# Fitting a Minibinder to a Phage Tail Assembly Chaperone-like Protein

How do you grip a helical surface where greasy side chains lie among charged ones? Covering hydrocarbon is favorable, but taking water away from a charge is costly unless a partner replaces it. That is the problem posed by our target, a phage tail assembly chaperone-like domain-containing protein from Pseudomonas.

The target sequence: MSTADDDANAERRWRDGELESVKWLRERHRDEVELGSSTSLSTDEYGELLAYMQLLRDWPQSSKFPVQKYRPKKPSWIAVQTQ

The starting minibinder, 94 residues long: NPAREKAYNEAKIALMAIVVAAVKNLENRKKALRKMIEGAERGVEEGVEAIIKFFKENGFKFEEGFTRRIWERAKSLVSREEMLEALRDMLEAL

The predicted pose of the binder on its target:
Amino acid sequence: MSTADDDANAERRWRDGELESVKWLRERHRDEVELGSSTSLSTDEYGELLAYMQLLRDWPQSSKFPVQKYRPKKPSWIAVQTQ
Amino acid sequence: NPAREKAYNEAKIALMAIVVAAVKNLENRKKALRKMIEGAERGVEEGVEAIIKFFKENGFKFEEGFTRRIWERAKSLVSREEMLEALRDMLEAL
Repeated sequence: MSTADDDANAERRWRDGELESVKWLRERHRDEVELGSSTSLSTDEYGELLAYMQLLRDWPQSSKFPVQKYRPKKPSWIAVQTQ
Repeated sequence: NPAREKAYNEAKIALMAIVVAAVKNLENRKKALRKMIEGAERGVEEGVEAIIKFFKENGFKFEEGFTRRIWERAKSLVSREEMLEALRDMLEAL
């Protein structure tokens, strides 16, 4: 495989890992809504989460892929939640 | 410039949030992005009014207050030209 193929494969693995690291936030929100309880994420935060996850899914189709400086950037509040 | 890059990426998140909160279908998400672009080409306030009109005309369930608040956040982060660049990039990738 070429070096370009290696870069693309590594970048897809990064993207998959990022999606995996945040998907529990989406599942928790869905559960909280279904239970009728108050949600841990605000409506605004949940919208940002969904947007971030969509940008991650789209990342391999971006014209900037696989250049790391152009990766979708995680909303700062997510780092607090993932601890 | 790292500060501009951060602001641009935050604006992309905000603009995509408006779309994904209201629209689940891929083709309709593309249409939503096109409406935001068409409006924003006329002016920054026309962008948010265009997307709200599109949501209403097509019966999408959305919260207008969220849409306006999030648009204001994007507007505070980037210029109209950067907003158009972000929207076009997202449409191309979607």

Every structure and binding outcome here is a computational prediction, with nothing measured. Each step makes substitutions in the parent sequence, the best binder so far, and only improvements carry forward. Residues are the binder's unless assigned to the target.

## 1. R69S

Would the R69S variant bind better or worse than the parent sequence? Worse, by prediction. R69, on helix 4, forms a salt bridge with target D44. Serine has neither the reach nor the charge to replace it, and the binder's placement becomes uncertain.

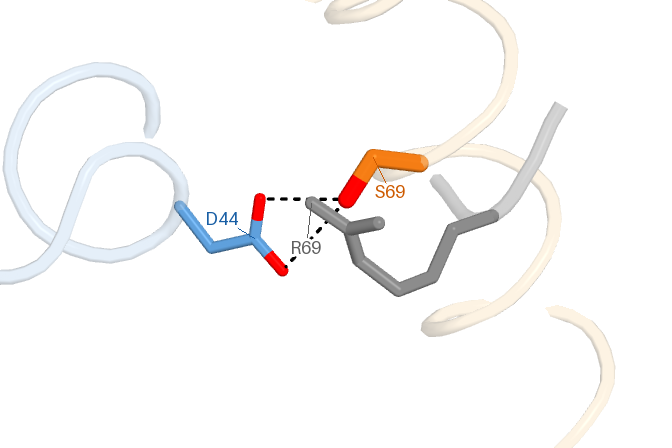
R69S beside target D44, with the old side chain gray, the new one orange and the target residue blue. These views use one predicted model apiece and draw its polar contacts as dashes; the text counts only contacts that most of the models share.

## 2. V48L/T67V

Does V48L/T67V improve recognition of the target? Yes, predicted recognition improves, and both substitutions carry forward. These positions, on helices 3 and 4, make no steady target contact before or after, so contacts do not explain the gain.

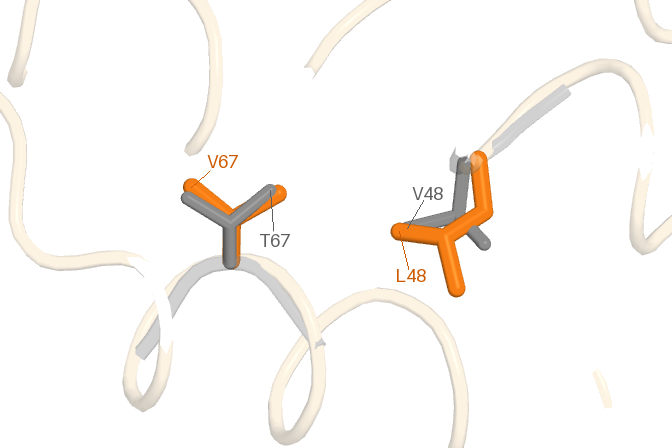
V48L/T67V, with no target residue near enough to draw.

## 3. A17L/R29E

Is the A17L/R29E variant a stronger binder? No, it is predicted to be far weaker. In the parent sequence, A17 on helix 1 rests against target G47, while R29 on helix 2 hydrogen-bonds to target Q54 near target R57. Glutamate might relieve the repulsion between arginines, yet no reliable complex emerges. Crowding by leucine or loss of the hydrogen bond could be responsible.

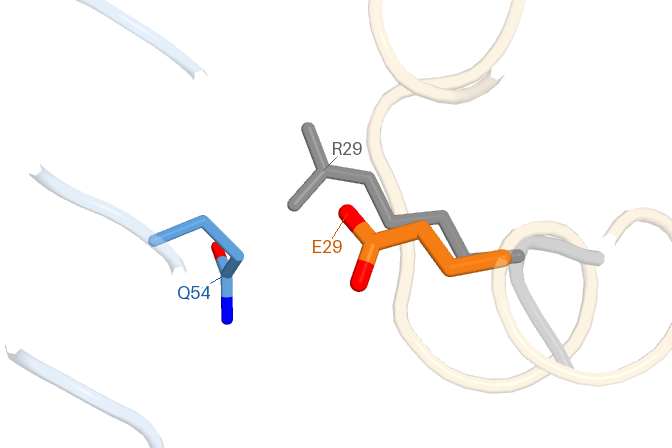
R29E laid onto the earlier pose, with target Q54.

## 4. E5Q/A17K

With E5Q/A17K, would the complex be more or less stable? Far less stable, as modelled. E5, on helix 1, only grazes target K69. The likelier trouble is a long, charged lysine where alanine meets target G47, although the pose is uncertain and neither substitution is tested alone.

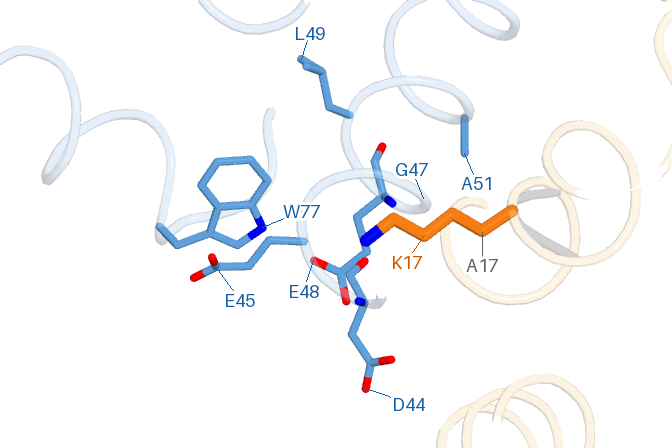
A17K laid onto the earlier pose, with target residues including G47, E48 and A51.

## 5. M16L/E92T

Would M16L/E92T bind better or worse? Far worse, the prediction says. M16, on helix 1, lies across target A51, Q54 and L55, whereas E92 on helix 5 merely brushes target S63. Branched leucine may fit poorly where flexible methionine lies, but there is no dependable structure to check.

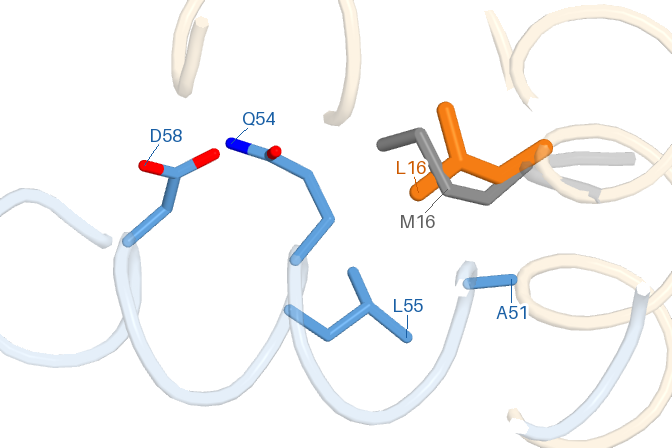
M16L with target A51, Q54, L55 and D58.

## 6. F66V/M90K

Does F66V/M90K improve recognition? No, predicted recognition worsens sharply. F66 on helix 4 covers target T43 and D44, and M90 on helix 5 meets target L55. Valine offers less surface and lysine brings charge to a greasy contact, so either could explain why the variant finds no convincing position.

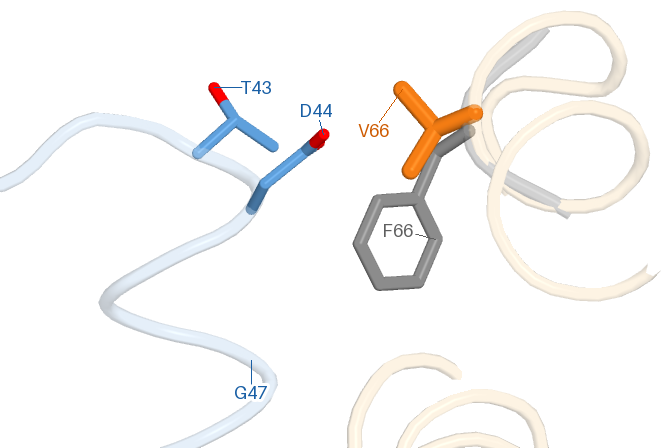
F66V laid onto the earlier pose, with target T43, D44 and G47.

## 7. N9Q

Is the N9Q variant a stronger binder? Yes, far stronger by prediction, and it becomes the parent sequence. Both amides lean on target K73 from helix 1, but glutamine is one methylene longer. New packing appears elsewhere: E5 with target Y70, K12 with target L55, and A93 with target Q61. Perhaps the extra reach lets the whole binder settle more snugly.

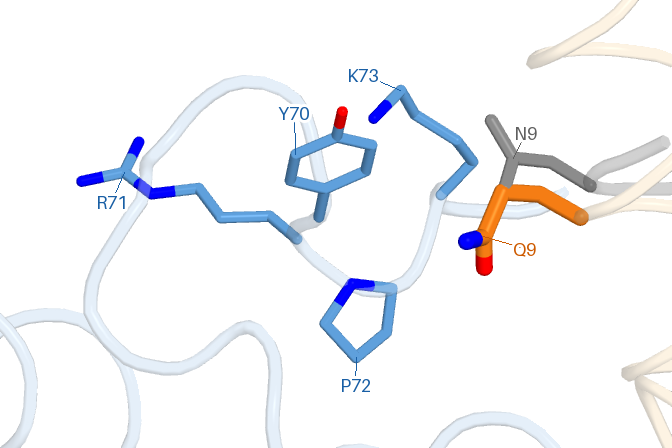
N9Q with target Y70, R71, P72 and K73.

## 8. R29M

Would R29M make the complex more or less stable? Much less stable, as computed. Methionine removes the like charge near target R57 but cannot reproduce the hydrogen bond to target Q54, and the pose becomes unreliable. Together with step 3, this suggests that the bond outweighs the repulsion.

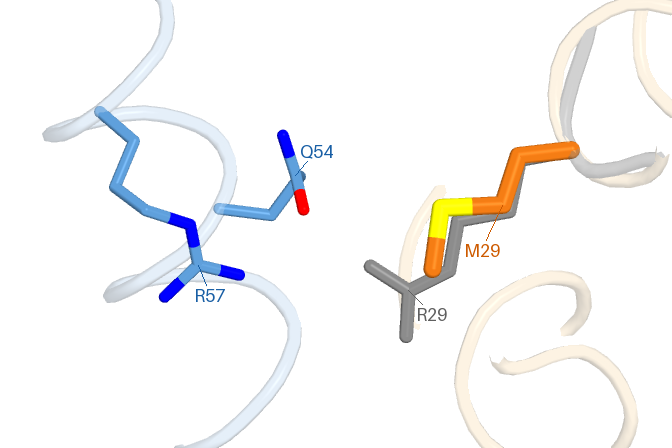
R29M laid onto the earlier pose, with target Q54 and R57.

## 9. K12R/A93T

Would K12R/A93T bind better or worse? Predicted binding is far worse. In the parent sequence, K12 touches target L55, while A93 on helix 5 nestles against target Q61 and makes a backbone hydrogen bond with it. Both replacements are bulkier and might disturb these fits, but the variant's arrangement is unresolved.

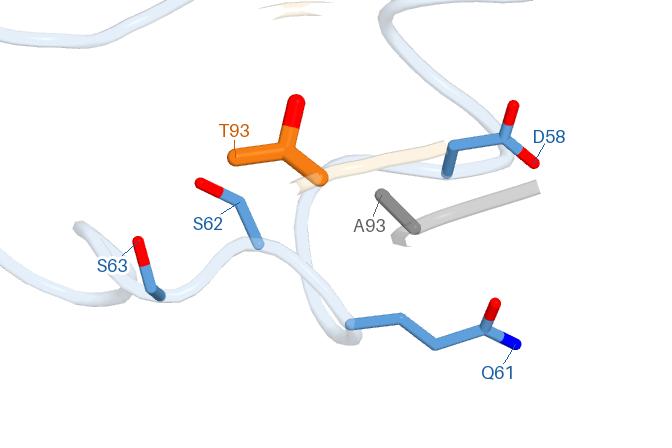
A93T with target D58, Q61, S62 and S63.

## 10. R4E

Does R4E improve recognition? No, predicted recognition is about the same, so the parent sequence stays. Neither side chain at this helix 1 position steadily touches the target, which probably explains why reversing the charge matters so little.

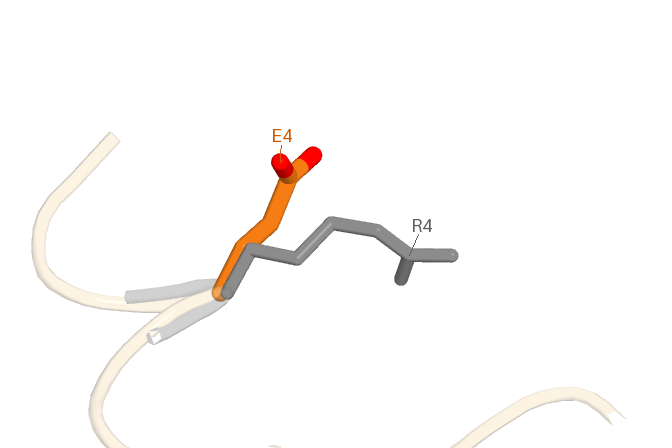
R4E, with no target residue near enough to draw.

## 11. K12E

Is the K12E variant a stronger binder? No, it is expected to be far weaker. Lysine's hydrocarbon stem can lie against target L55, while the shorter glutamate holds no steady contact. The binder shifts: E5 leaves target Y70, and I13 on helix 1 trades target E48 and A51 for target K73 and P75.

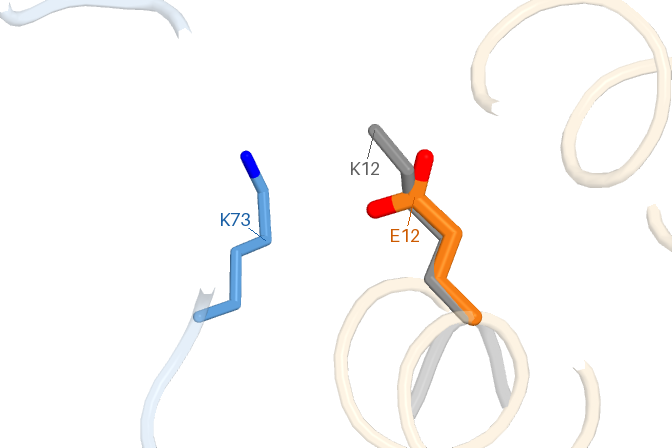
K12E with target K73, the old binder laid onto the new pose.

## 12. L48V/I70R

With L48V/I70R, would the complex be more or less stable? Far less stable in the model. I70, on helix 4, hardly reaches target D44, whereas arginine forms salt bridges with target D44 and E48. Yet the pose shifts, and E5, K12 and I13 each lose a contact. The bridges may come at the expense of packing, though L48V also undoes part of step 2.

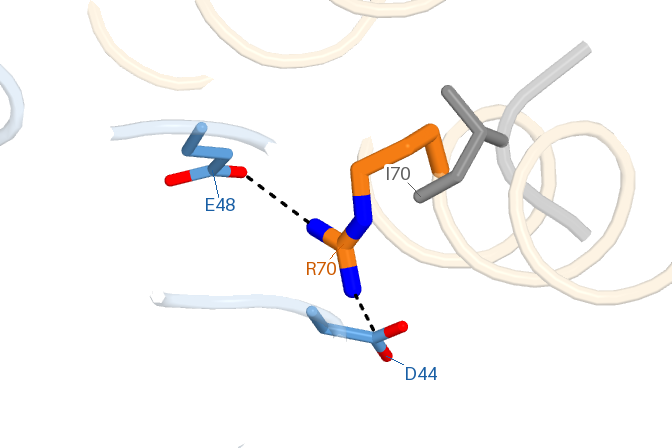
I70R with target D44 and E48.

## 13. Q9E

Would Q9E bind better or worse? Far worse, by prediction. You might expect glutamate to pair with target K73, but it scarcely touches that lysine. The binder moves, gaining a hydrogen bond from E10 to target S76 while losing the E5 and K12 contacts from step 7. This position seems to prefer a neutral amide.

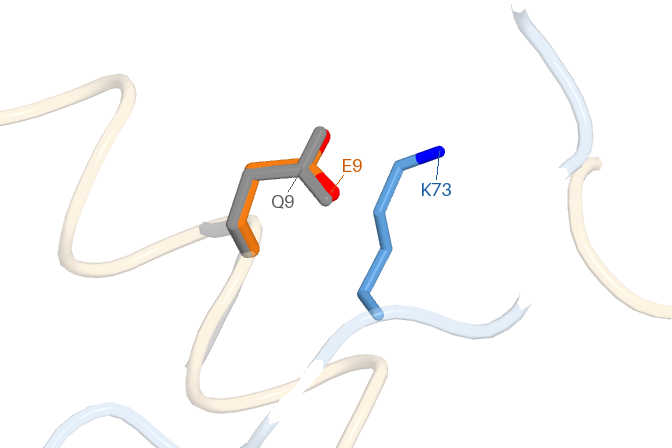
Q9E with target K73, the old binder laid onto the new pose.

## 14. M90L

Does M90L improve recognition? No, computed recognition worsens greatly. Methionine sits against target L55, and with leucine the binder has no trustworthy placement. Since both are hydrophobic, methionine's length and flexibility probably matter too.

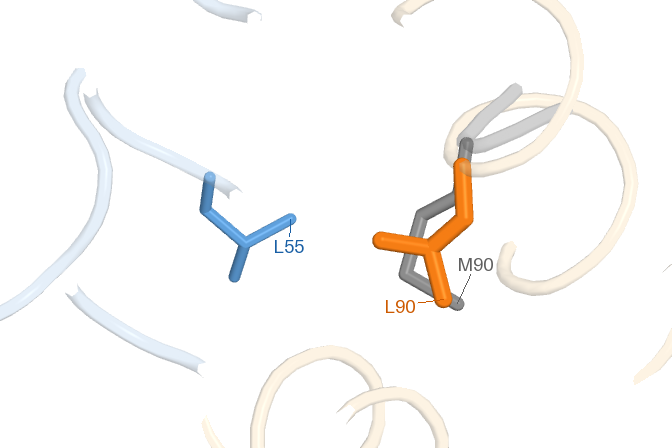
M90L laid onto the earlier pose, with target L55.

## 15. A21M

Is the A21M variant a stronger binder? Yes, it is predicted to be stronger, and the substitution is kept. Alanine at this helix 1 position makes no lasting contact, while methionine reaches target Y46 and G47. Covering that surface apparently outweighs a lost contact between V20 and target A51.

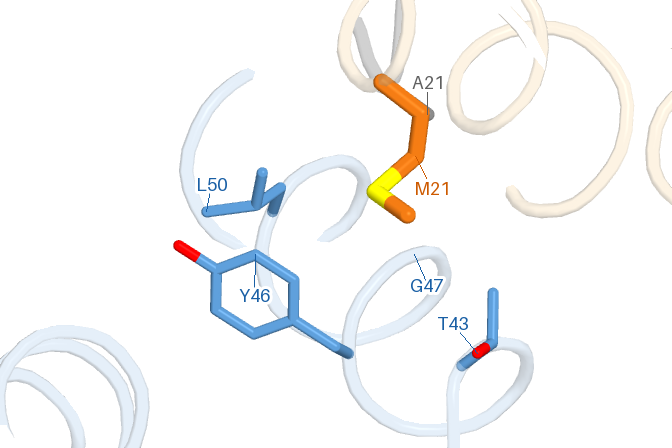
A21M with target T43, Y46, G47 and L50.

## 16. M21G

Would M21G make the complex more or less stable? Less stable, as modelled. Glycine gives up the contacts with target Y46 and G47, supporting our reading of step 15, and it may also loosen the helix.

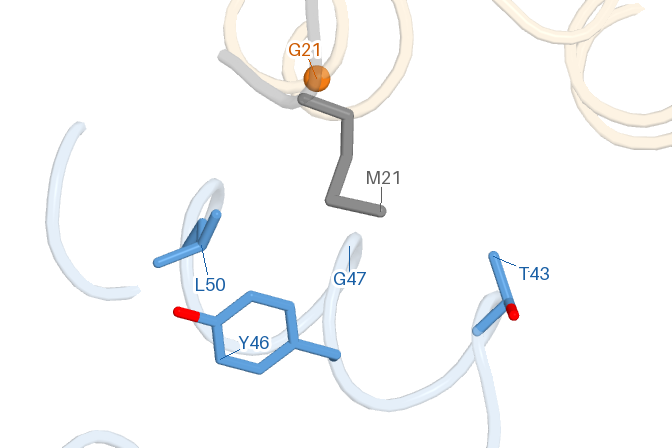
M21G with target T43, Y46, G47 and L50.

## 17. R73P/A93K

Would R73P/A93K bind better or worse? The prediction is far worse. R73 forms salt bridges with target D44 and E48, which proline cannot do, and proline may also distort helix 4. Lysine, meanwhile, could crowd alanine's place beside target Q61. With both changed and no clear pose, we cannot divide the blame.

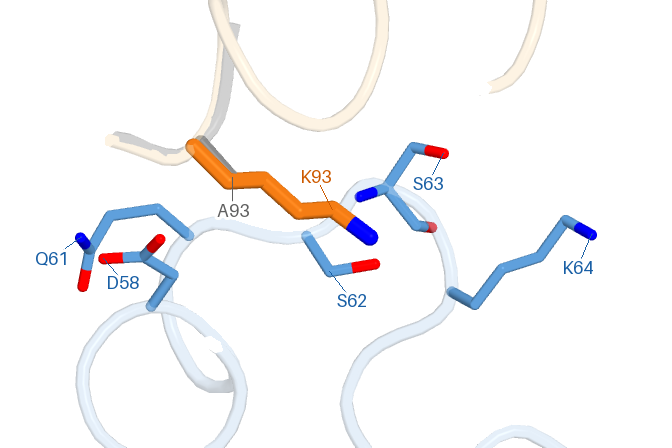
A93K laid onto the earlier pose, with target residues including Q61, S62 and K64.

## 18. A17M/I70R

Does A17M/I70R improve recognition? No, predicted recognition worsens. M17 keeps alanine's contact with target G47 and adds target D44 and E48, while R70, like isoleucine, only skims target D44. Polar contacts appear elsewhere, including a salt bridge from E85 to target K64, but R69 loses its bridge to target D44. Step 1 suggests that this loss matters.

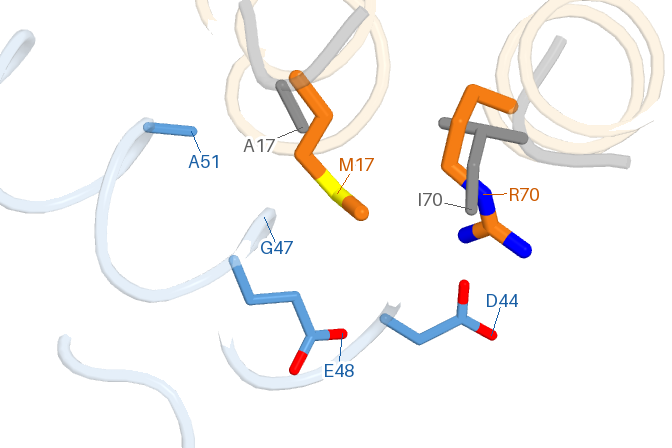
A17M/I70R with target D44, G47, E48 and A51.

## 19. K6E/I70M

Is the K6E/I70M variant a stronger binder? Yes, stronger by prediction, and both substitutions stay. On helix 1, E6 rests against the oppositely charged target K73, where lysine had no steady contact. M70 turns a glancing touch on target D44 into packing. F66 also reaches target G47, although K12 leaves target L55. Either substitution could supply the gain.

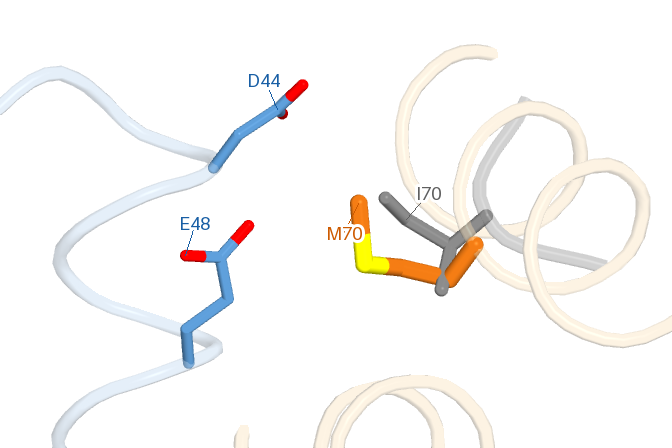
I70M with target D44 and E48.

## What the target wants

The best design carries K6E/N9Q/A21M/V48L/T67V/I70M and is predicted to bind far better than the start, with a confidently modelled interface.

Its sequence: NPAREEAYQEAKIALMAIVVMAVKNLENRKKALRKMIEGAERGVEEGLEAIIKFFKENGFKFEEGFVRRMWERAKSLVSREEMLEALRDMLEAL

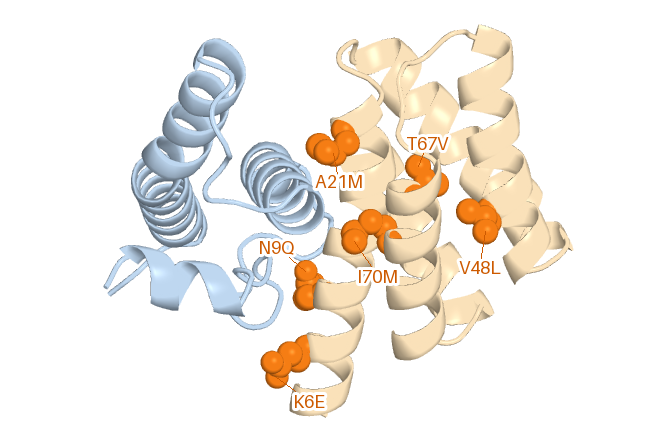
The final complex, with the target pale blue, the binder pale orange and side chains that differ from the start as orange spheres.

The predictions favor a hydrophobic stripe along helix 1, where I13, M16, A17, V20 and M21 cover the target helix from Y46 to L55. Beside it, they favor glutamine at 9 against target K73, flexible methionine at 90 against target L55, and arginines at 29 and 69 for target Q54 and D44, respectively.

Support is less direct for residues changed only in pairs: small side chains at 17 and 93, glutamate at 6, methionines at 16 and 70, an aromatic ring at 66, and arginine at 73 facing target E48. I13 and V20 are never varied.

The predictions disfavor acids at 9 and 12, leucine at 90, glycine at 21, and removal of the interface arginines. They also caution against pursuing new salt bridges at the expense of contacts the binder already makes.